# A nanobody on the helical face of a DUF5615 protein

The surface our nanobody covers is mostly helical, with exposed leucines bordered by acidic and basic side chains. It belongs to the target, a bacterial DUF5615 domain-containing protein.

Target sequence: MRIKLDENLPVELVEDLQALGHEVDSVVSEGLAGQPDSIVADAARRRHRVLFTLDKGLGDIRRFPPRRHSGVVLFRLSSSRGRGAVRKAVLGSLPRIDGGRVAGRLLVVTEGSIRARR

Starting nanobody: QVQLVESGGGSVQAGGSLRLSCAASGSIFEIIIMGWYRQAPGKQRELVAAILDEIMINYADFVKGRFTISRDNAKNTVYLQMNSLKPEDTAVYYCKAPVVVDEEDESEYDYWGQGTQVTVSS

A model of the two together, with the target as the first chain:
């Protein structure tokens, strides 16, 4: 899977996902940290990358219609968990995320479920 | 506080097999990914295989189905079964694991083992 990590995800995920065979870059490494959601989403779309994020704003289908991007995965995880728990939850969700079924979709991932939004 | 200790290296003839183990010990709350890397003389360290669970496994292209990575979470141990060994597999093999060492603040660090020598003669 070709993945772009949003700035609020643990930076260690870049190496983790690469070790698991994915092509990965990040908002931080491209100097996009702090940019509006629209700039970040468009950068991922132009590079044909699935955007991984914790930012609920990127889940607004009125602002970011799914058919206008190459896929967004929004992680809705328990706020009582720290960076290590987030790192593990993202990695543990990968088997349920299909790169071919993510393009043009918004996936909302929790600890117990994955839902596609239209 | 955390140690990774590799074992199972040694010398074998081409076509032989070895099984590497890497046991993690110390103040361990959680281990996320475990991996094997290797370094031959004069070359850079390279990924051999990485494992998250029984499904999320990745092998370097040069493995070509000859090696199998597995883990035993109860023992905090990762294994590398190496079959059909070739002289070009000669290297020091290292395990690596990011370890969460503190449940409360979730401090995590990447640890490397000391390495185990694998030598494959023709």
């Amino acid at each position: 899977m070709r993945i772009k990590l949003d700035e609020n995800l643990p930076v260690e995920l870049v190496e983790d996902l690469q070790a698991l065979g994915h092509e990965v870059d990040s908002v931080v490494s491209e100097g996009l940290a702090g940019q509006p959601d629209s700039i970040v989403a468009d950068a991922a779309r132009r590079r044909h990358r699935v955007l991984f994020t914790l930012d609920k704003g990127l889940g607004d289908i009125r602002r970011f219609p799914p058919r206008r991007h190459s896929g967004v995965v929004l992680f809705r995880l328990s706020s009582s968990r720290g960076r290590g728990a987030v790192r593990k939850a993202v990695l543990g969700s990968l088997p349920r995320i299909d790169g071919g079924r993510v393009a043009g979709r918004l996936l909302v991932v929790t600890e117990g479920s994955i839902r596609a939004r239209r | 506080q955390v140690q990774l200790v590799e074992s199972g290296g040694g010398s074998v003839q081409a076509g032989g097999s070895l099984r590497l183990s890497c046991a993690a010990s110390g103040s361990i709350f959680e281990i996320i990914i475990m991996g094997w890397y290797r370094q031959a003389p004069g070359k850079q360290r390279e990924l051999v295989a990485a494992i998250l669970d029984e499904i999320m496994i990745n092998y370097a292209d040069f493995v070509k189905g000859r090696f199998t990575i597995s883990r035993d979470n109860a023992k905090n141990t990762v294994y590398l079964q190496m079959n059909s060994l070739k002289p070009e597999d000669t290297a020091v093999y290292y395990c690596k694991a990011p370890v969460v060492v503190d449940e409360e603040d979730e401090s995590e660090y990447d640890y490397w083992g000391q390495g185990t020598q694998v030598t494959v003669s023709s």

Every structure and binding outcome here comes from computation, not experiment. Residues are numbered sequentially along each chain, not by an antibody scheme. Each design makes substitutions in the reference, the best binder so far, and is compared with it.

## 1. N58S and D110E

Does the binder hold the target more tightly with N58S in CDR2 and D110E in CDR3? No, predicted binding is weaker. The binder's Asn58 hydrogen-bonds to the backbone of target Ala19, while its Asp110 sits near the like charge of target Glu15. Serine may fall short, and glutamate keeps the charge, but no reliable pose emerges to separate their effects.

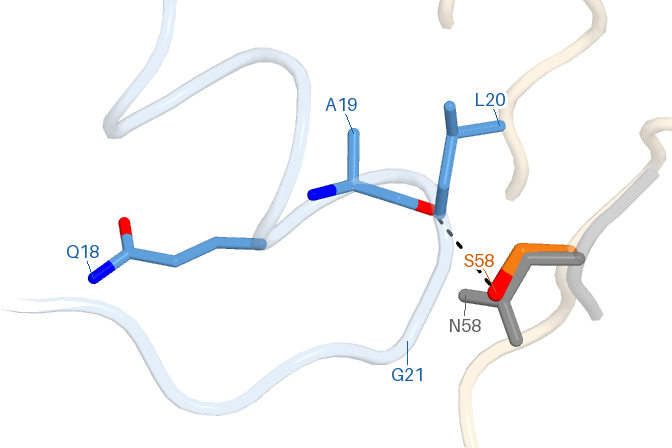
N58S beside target Ala19, Leu20 and Gly21, with the old side chain gray, the new one orange and target residues blue. Throughout, dashed lines are the polar contacts of just the one model drawn; the text counts only contacts that most of the models share.

## 2. P98I

Suppose CDR3 carries P98I: is this a poorer binder? Yes, it is predicted to be. The binder's Pro98 rests against target Arg87. With isoleucine the complex is uncertain, perhaps because a branched side chain needs more room.

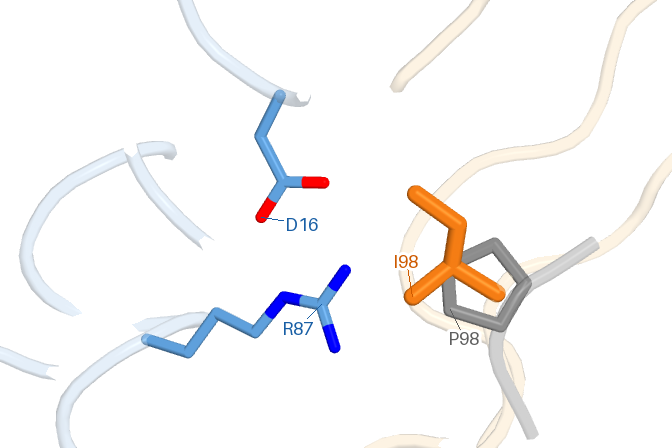
P98I, laid onto the reference pose, near target Asp16 and Arg87.

## 3. E30W and I32W

Would we anticipate weaker binding with E30W and I32W in CDR1? Yes, weaker binding is expected. The binder's Glu30 forms a salt bridge with target Lys88, and its Ile32 grazes the same helix. Two tryptophans remove that charge pair and add bulk; either could explain why the model finds no convincing fit.

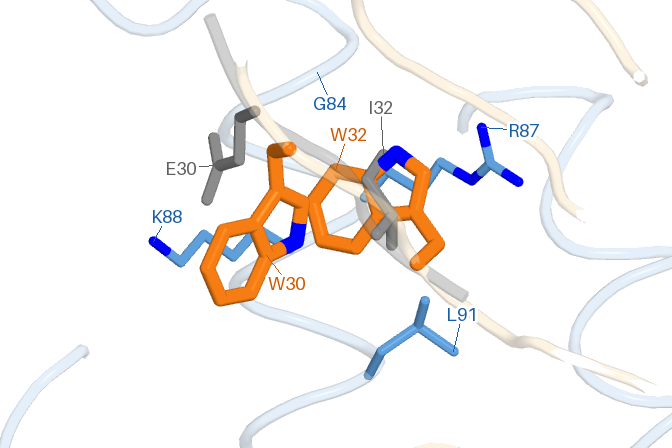
E30W and I32W beside target Gly84, Arg87, Lys88 and Leu91.

## 4. N58M

Will N58M alone let the binder engage more strongly? No, less strongly, by prediction, and its placement is uncertain. Methionine cannot replace asparagine's hydrogen bond to target Ala19, which suggests that this CDR2 position needs a well-placed polar group.

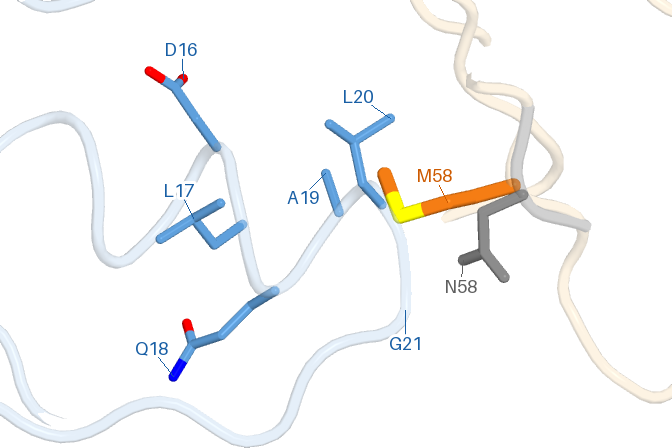
N58M, laid onto the reference pose, near target Ala19, Leu20 and Gly21.

## 5. L52R

With L52R in CDR2, does the binder become less sticky? Yes, less sticky in the model. The binder's Leu52 nestles against target Leu20 and Leu91. Arginine gives no dependable pose, plausibly because burying a charge among leucines is costly.

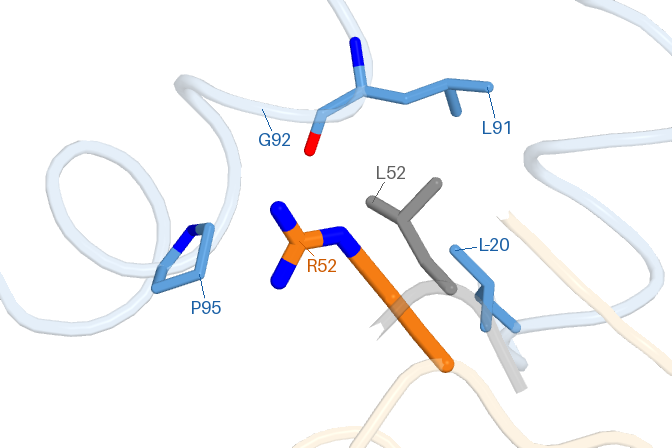
L52R beside target Leu20, Leu91 and Pro95.

## 6. K96Y and P98M

Does binding get worse or better with K96Y and P98M in CDR3? Most likely worse, the prediction says. Tyrosine gives up the salt bridge from binder Lys96 to target Glu15, and methionine adds length beside target Arg87. The complex is unresolved, and we cannot apportion blame.

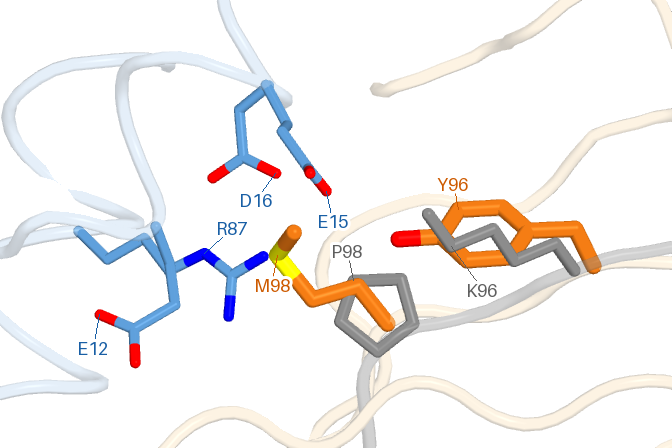
K96Y and P98M, laid onto the reference pose, near target Glu15 and Arg87.

## 7. I32D

Does I32D in CDR1 tighten binding? No, the computed binding is weaker, with no trustworthy pose. The binder's Ile32 only brushes target Gly84, Arg87, Lys88 and Leu91. Aspartate might seem suited to those basic neighbors, but the spot may prefer a moderately sized nonpolar group.

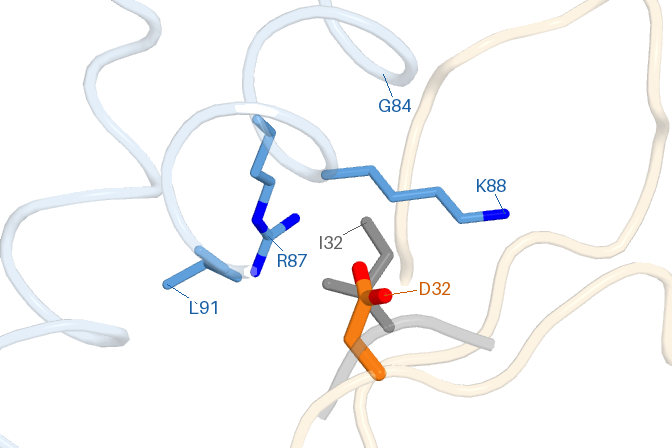
I32D beside target Gly84, Arg87, Lys88 and Leu91.

## 8. I32R and M56L

Suppose we pair I32R in CDR1 with M56L in CDR2: does the binder suffer? Yes, according to the prediction. Arginine brings positive charge toward target Arg87 and Lys88, while leucine reshapes the side chain lying on target Leu94 and Pro95. Repulsion is plausible, but the fit is uncertain and neither substitution is isolated.

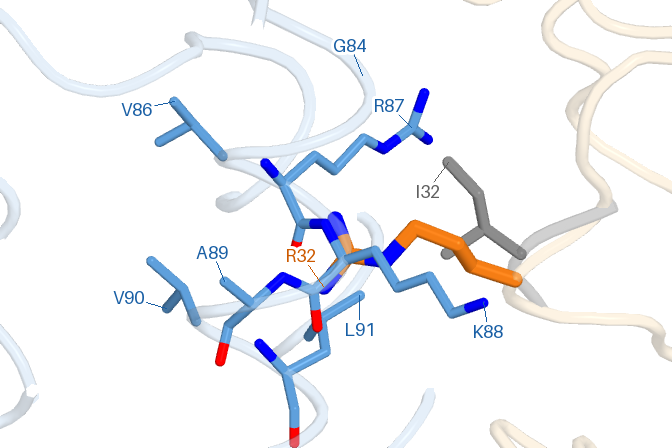
I32R, laid onto the reference pose, near target Arg87, Lys88 and Leu91.

## 9. I33A and L52A

Should we expect poorer binding from I33A in CDR1 with L52A in CDR2? Yes, that is the forecast. Both original side chains cover target Leu20 and Leu91. Alanines probably leave that oily patch underfilled, and the model cannot place the binder with confidence.

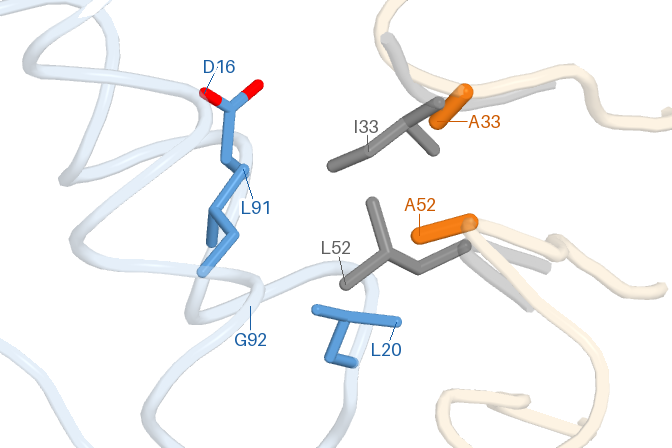
I33A and L52A, laid onto the reference pose, near target Asp16, Leu20 and Leu91.

## 10. A50P

Will A50P in CDR2 strengthen the grip? No, the modelled grip weakens. The binder's Ala50 meets target Ala19. Proline restricts the backbone and removes its amide hydrogen, which may explain why no clear complex appears.

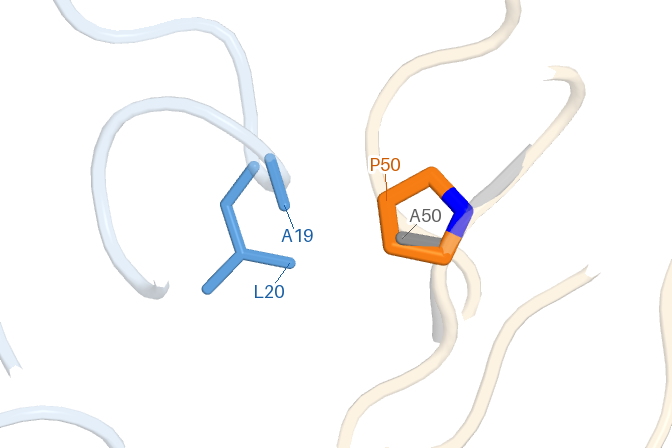
A50P, laid onto the reference pose, near target Ala19 and Leu20.

## 11. P98A

Does P98A in CDR3 make the binder less sticky? No, it is predicted to be far stickier, and this design becomes the reference.

Alanine hardly reaches target Arg87, so look at its neighbors. The binder's Glu106 gains a backbone-to-backbone hydrogen bond with target Gly84, and its Glu108 trades packing on target Arg87 for Arg83. Since isoleucine fared worse at position 98, as did methionine in a pair, a small residue probably lets the loop settle.

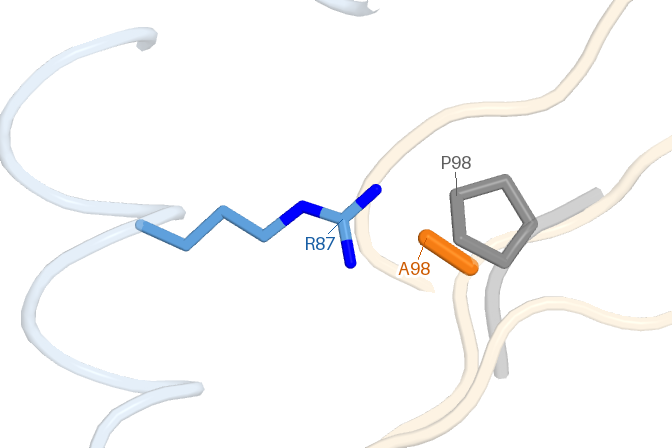
P98A beside target Arg87.

## 12. I33L

Is binding worse or better with I33L in CDR1? Worse, by prediction. Leucine keeps the contact with target Leu20 and adds Asp16, but binder Ile32 loses target Arg87, and the new backbone bond to target Gly84 disappears. The different branching may shift the binder slightly.

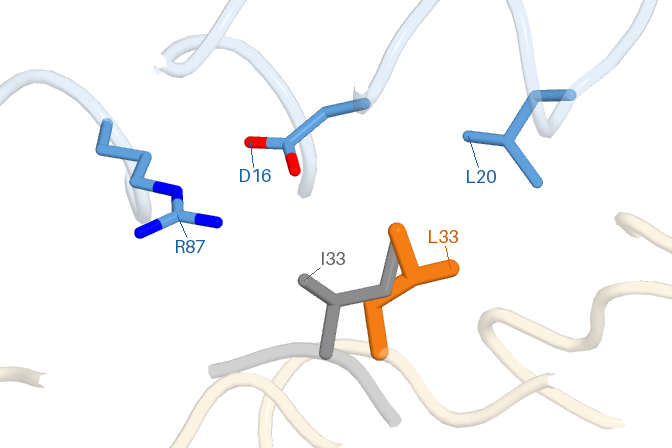
I33L beside target Asp16, Leu20 and Arg87.

## 13. E106L

Does E106L in CDR3 bind more tightly than the reference? No, predicted binding is far weaker, and no credible pose remains. The binder's Glu106 forms a salt bridge with target Arg81 and hydrogen-bonds to the backbone of target Gly82. A leucine side chain can do neither, so we infer that this polar anchor matters.

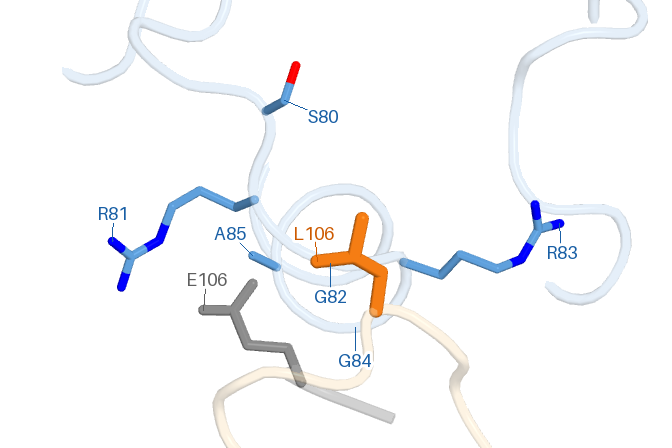
E106L, laid onto the reference pose, near target Arg81, Gly82, Gly84 and Ala85.

## 14. M56I

Suppose CDR2 carries M56I: is the binder poorer? No, it is predicted to be about as good, and we keep methionine. Isoleucine retains target Pro95 and exchanges Leu94 for Leu20, apparently an even trade of nonpolar contacts.

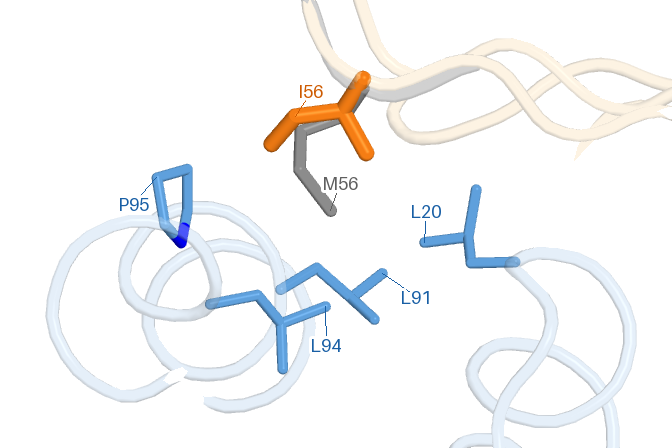
M56I beside target Leu20, Leu94 and Pro95.

## 15. M56Y and D105T

Would we anticipate weaker binding with M56Y in CDR2 and D105T in CDR3? No, better binding is expected, and both substitutions enter the reference.

The binder's Tyr56 spreads over target Leu20, Leu94, Pro95 and Asp98, and hydrogen-bonds to target His22 and Asp98. A ring with a hydroxyl suits a nonpolar patch with a polar rim. Binder Leu52 and Ile32 also gain hydrophobic contacts, although the backbone bond to target Gly84 is lost. Binder Asp105 only skimmed target Gly82, and threonine makes no lasting contact. Tyrosine is the likelier cause, but the two are not tested apart.

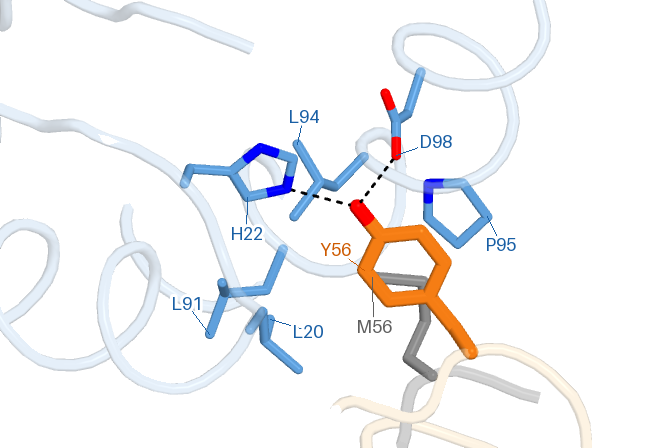
M56Y beside target Leu20, His22, Leu94, Pro95 and Asp98.

## 16. L52I and Y56F

Will L52I and Y56F in CDR2 make engagement stronger? No, far weaker in the model, with the binder's position left in doubt. Phenylalanine lacks the hydroxyl that reaches target His22 and Asp98, while isoleucine alters the shape facing target Leu20, Leu91 and Pro95. Either or both may be responsible.

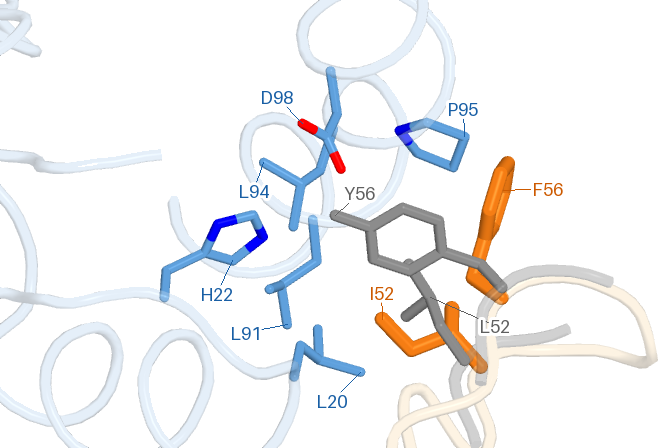
L52I and Y56F, laid onto the reference pose, near target Leu20, His22, Leu91 and Asp98.

## 17. I33L and Y56I

With I33L in CDR1 and Y56I in CDR2, does the binder lose stickiness? Yes, the prediction says so. Binder Leu33 again adds target Asp16. Binder Ile56 keeps target Leu20 and Pro95 but loses Leu94 and the hydrogen bonds to His22 and Asp98. That loss probably hurts, though I33L was already unfavorable alone.

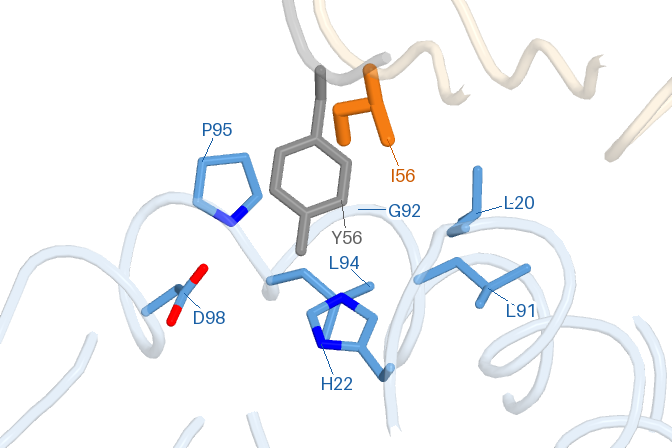
Y56I beside target Leu20, His22, Leu94, Pro95 and Asp98.

## 18. E108L

Does binding get worse or better with E108L in CDR3? Most likely better, by the computation, and this becomes the reference. The binder's Glu108 forms a salt bridge with target Arg87 but lies near target Glu12. Leucine removes both the attraction and the repulsion, and rests on target Gly84, Arg87 and Lys88. Either relief of repulsion or added packing could explain the gain.

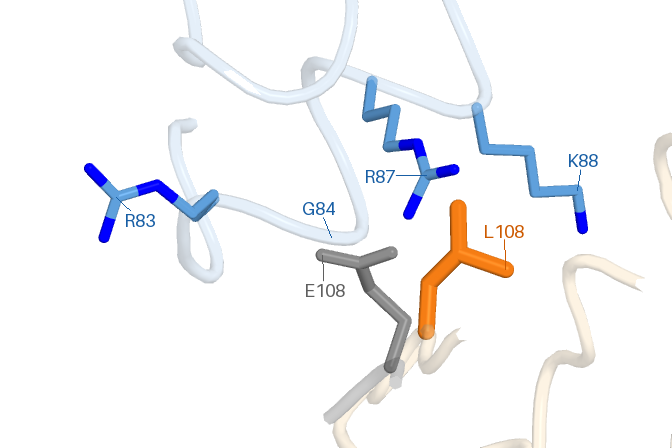
E108L beside target Gly84, Arg87 and Lys88.

## 19. L108T

Does L108T in CDR3 bind more tightly? No, predicted binding is essentially unchanged, so leucine stays. Threonine makes only glancing contact with target Gly84 and Arg87, while binder Ile33 picks up target Leu20. This suggests that shedding the negative charge at position 108 matters more than leucine's packing.

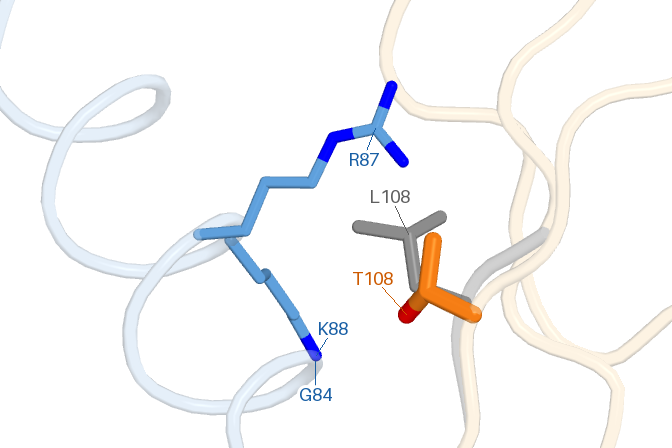
L108T beside target Gly84, Arg87 and Lys88.

## The resulting binder

The best is design 18, carrying M56Y, P98A, D105T and E108L. It is predicted to bind far better than the starting nanobody, with a confidently modelled interface.

Final sequence: QVQLVESGGGSVQAGGSLRLSCAASGSIFEIIIMGWYRQAPGKQRELVAAILDEIYINYADFVKGRFTISRDNAKNTVYLQMNSLKPEDTAVYYCKAAVVVDEETESLYDYWGQGTQVTVSS

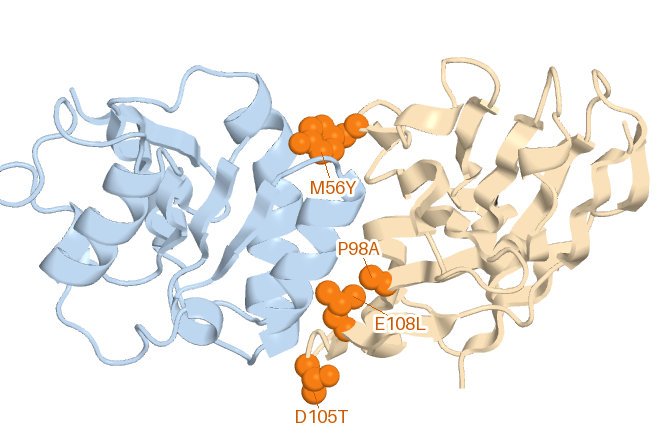
The whole final complex, with the target pale blue, the binder pale orange and side chains that differ from the start as orange spheres.

## What does this target want?

The predictions favor a hydrophobic center: binder Ile32, Ile33 and Leu52 covering target Leu20 and Leu91. Beside it they favor binder Tyr56, lying on target Leu94 and Pro95 and hydrogen-bonding to His22 and Asp98.

Around that center, they favor keeping the polar partners: binder Asn58 for the backbone of target Ala19, binder Lys96 for target Glu15, and binder Glu30 and Glu106, which both pair with target Lys88 in the final model. Of these, only positions 58 and 106 are tested alone. In CDR3, the preference is for a small residue at 98 and an uncharged one at 108.

The predictions disfavor charge at binder positions 32 and 52, leucine at 33, proline at 50, bulk at 98, and nonpolar replacements at 58 and 106.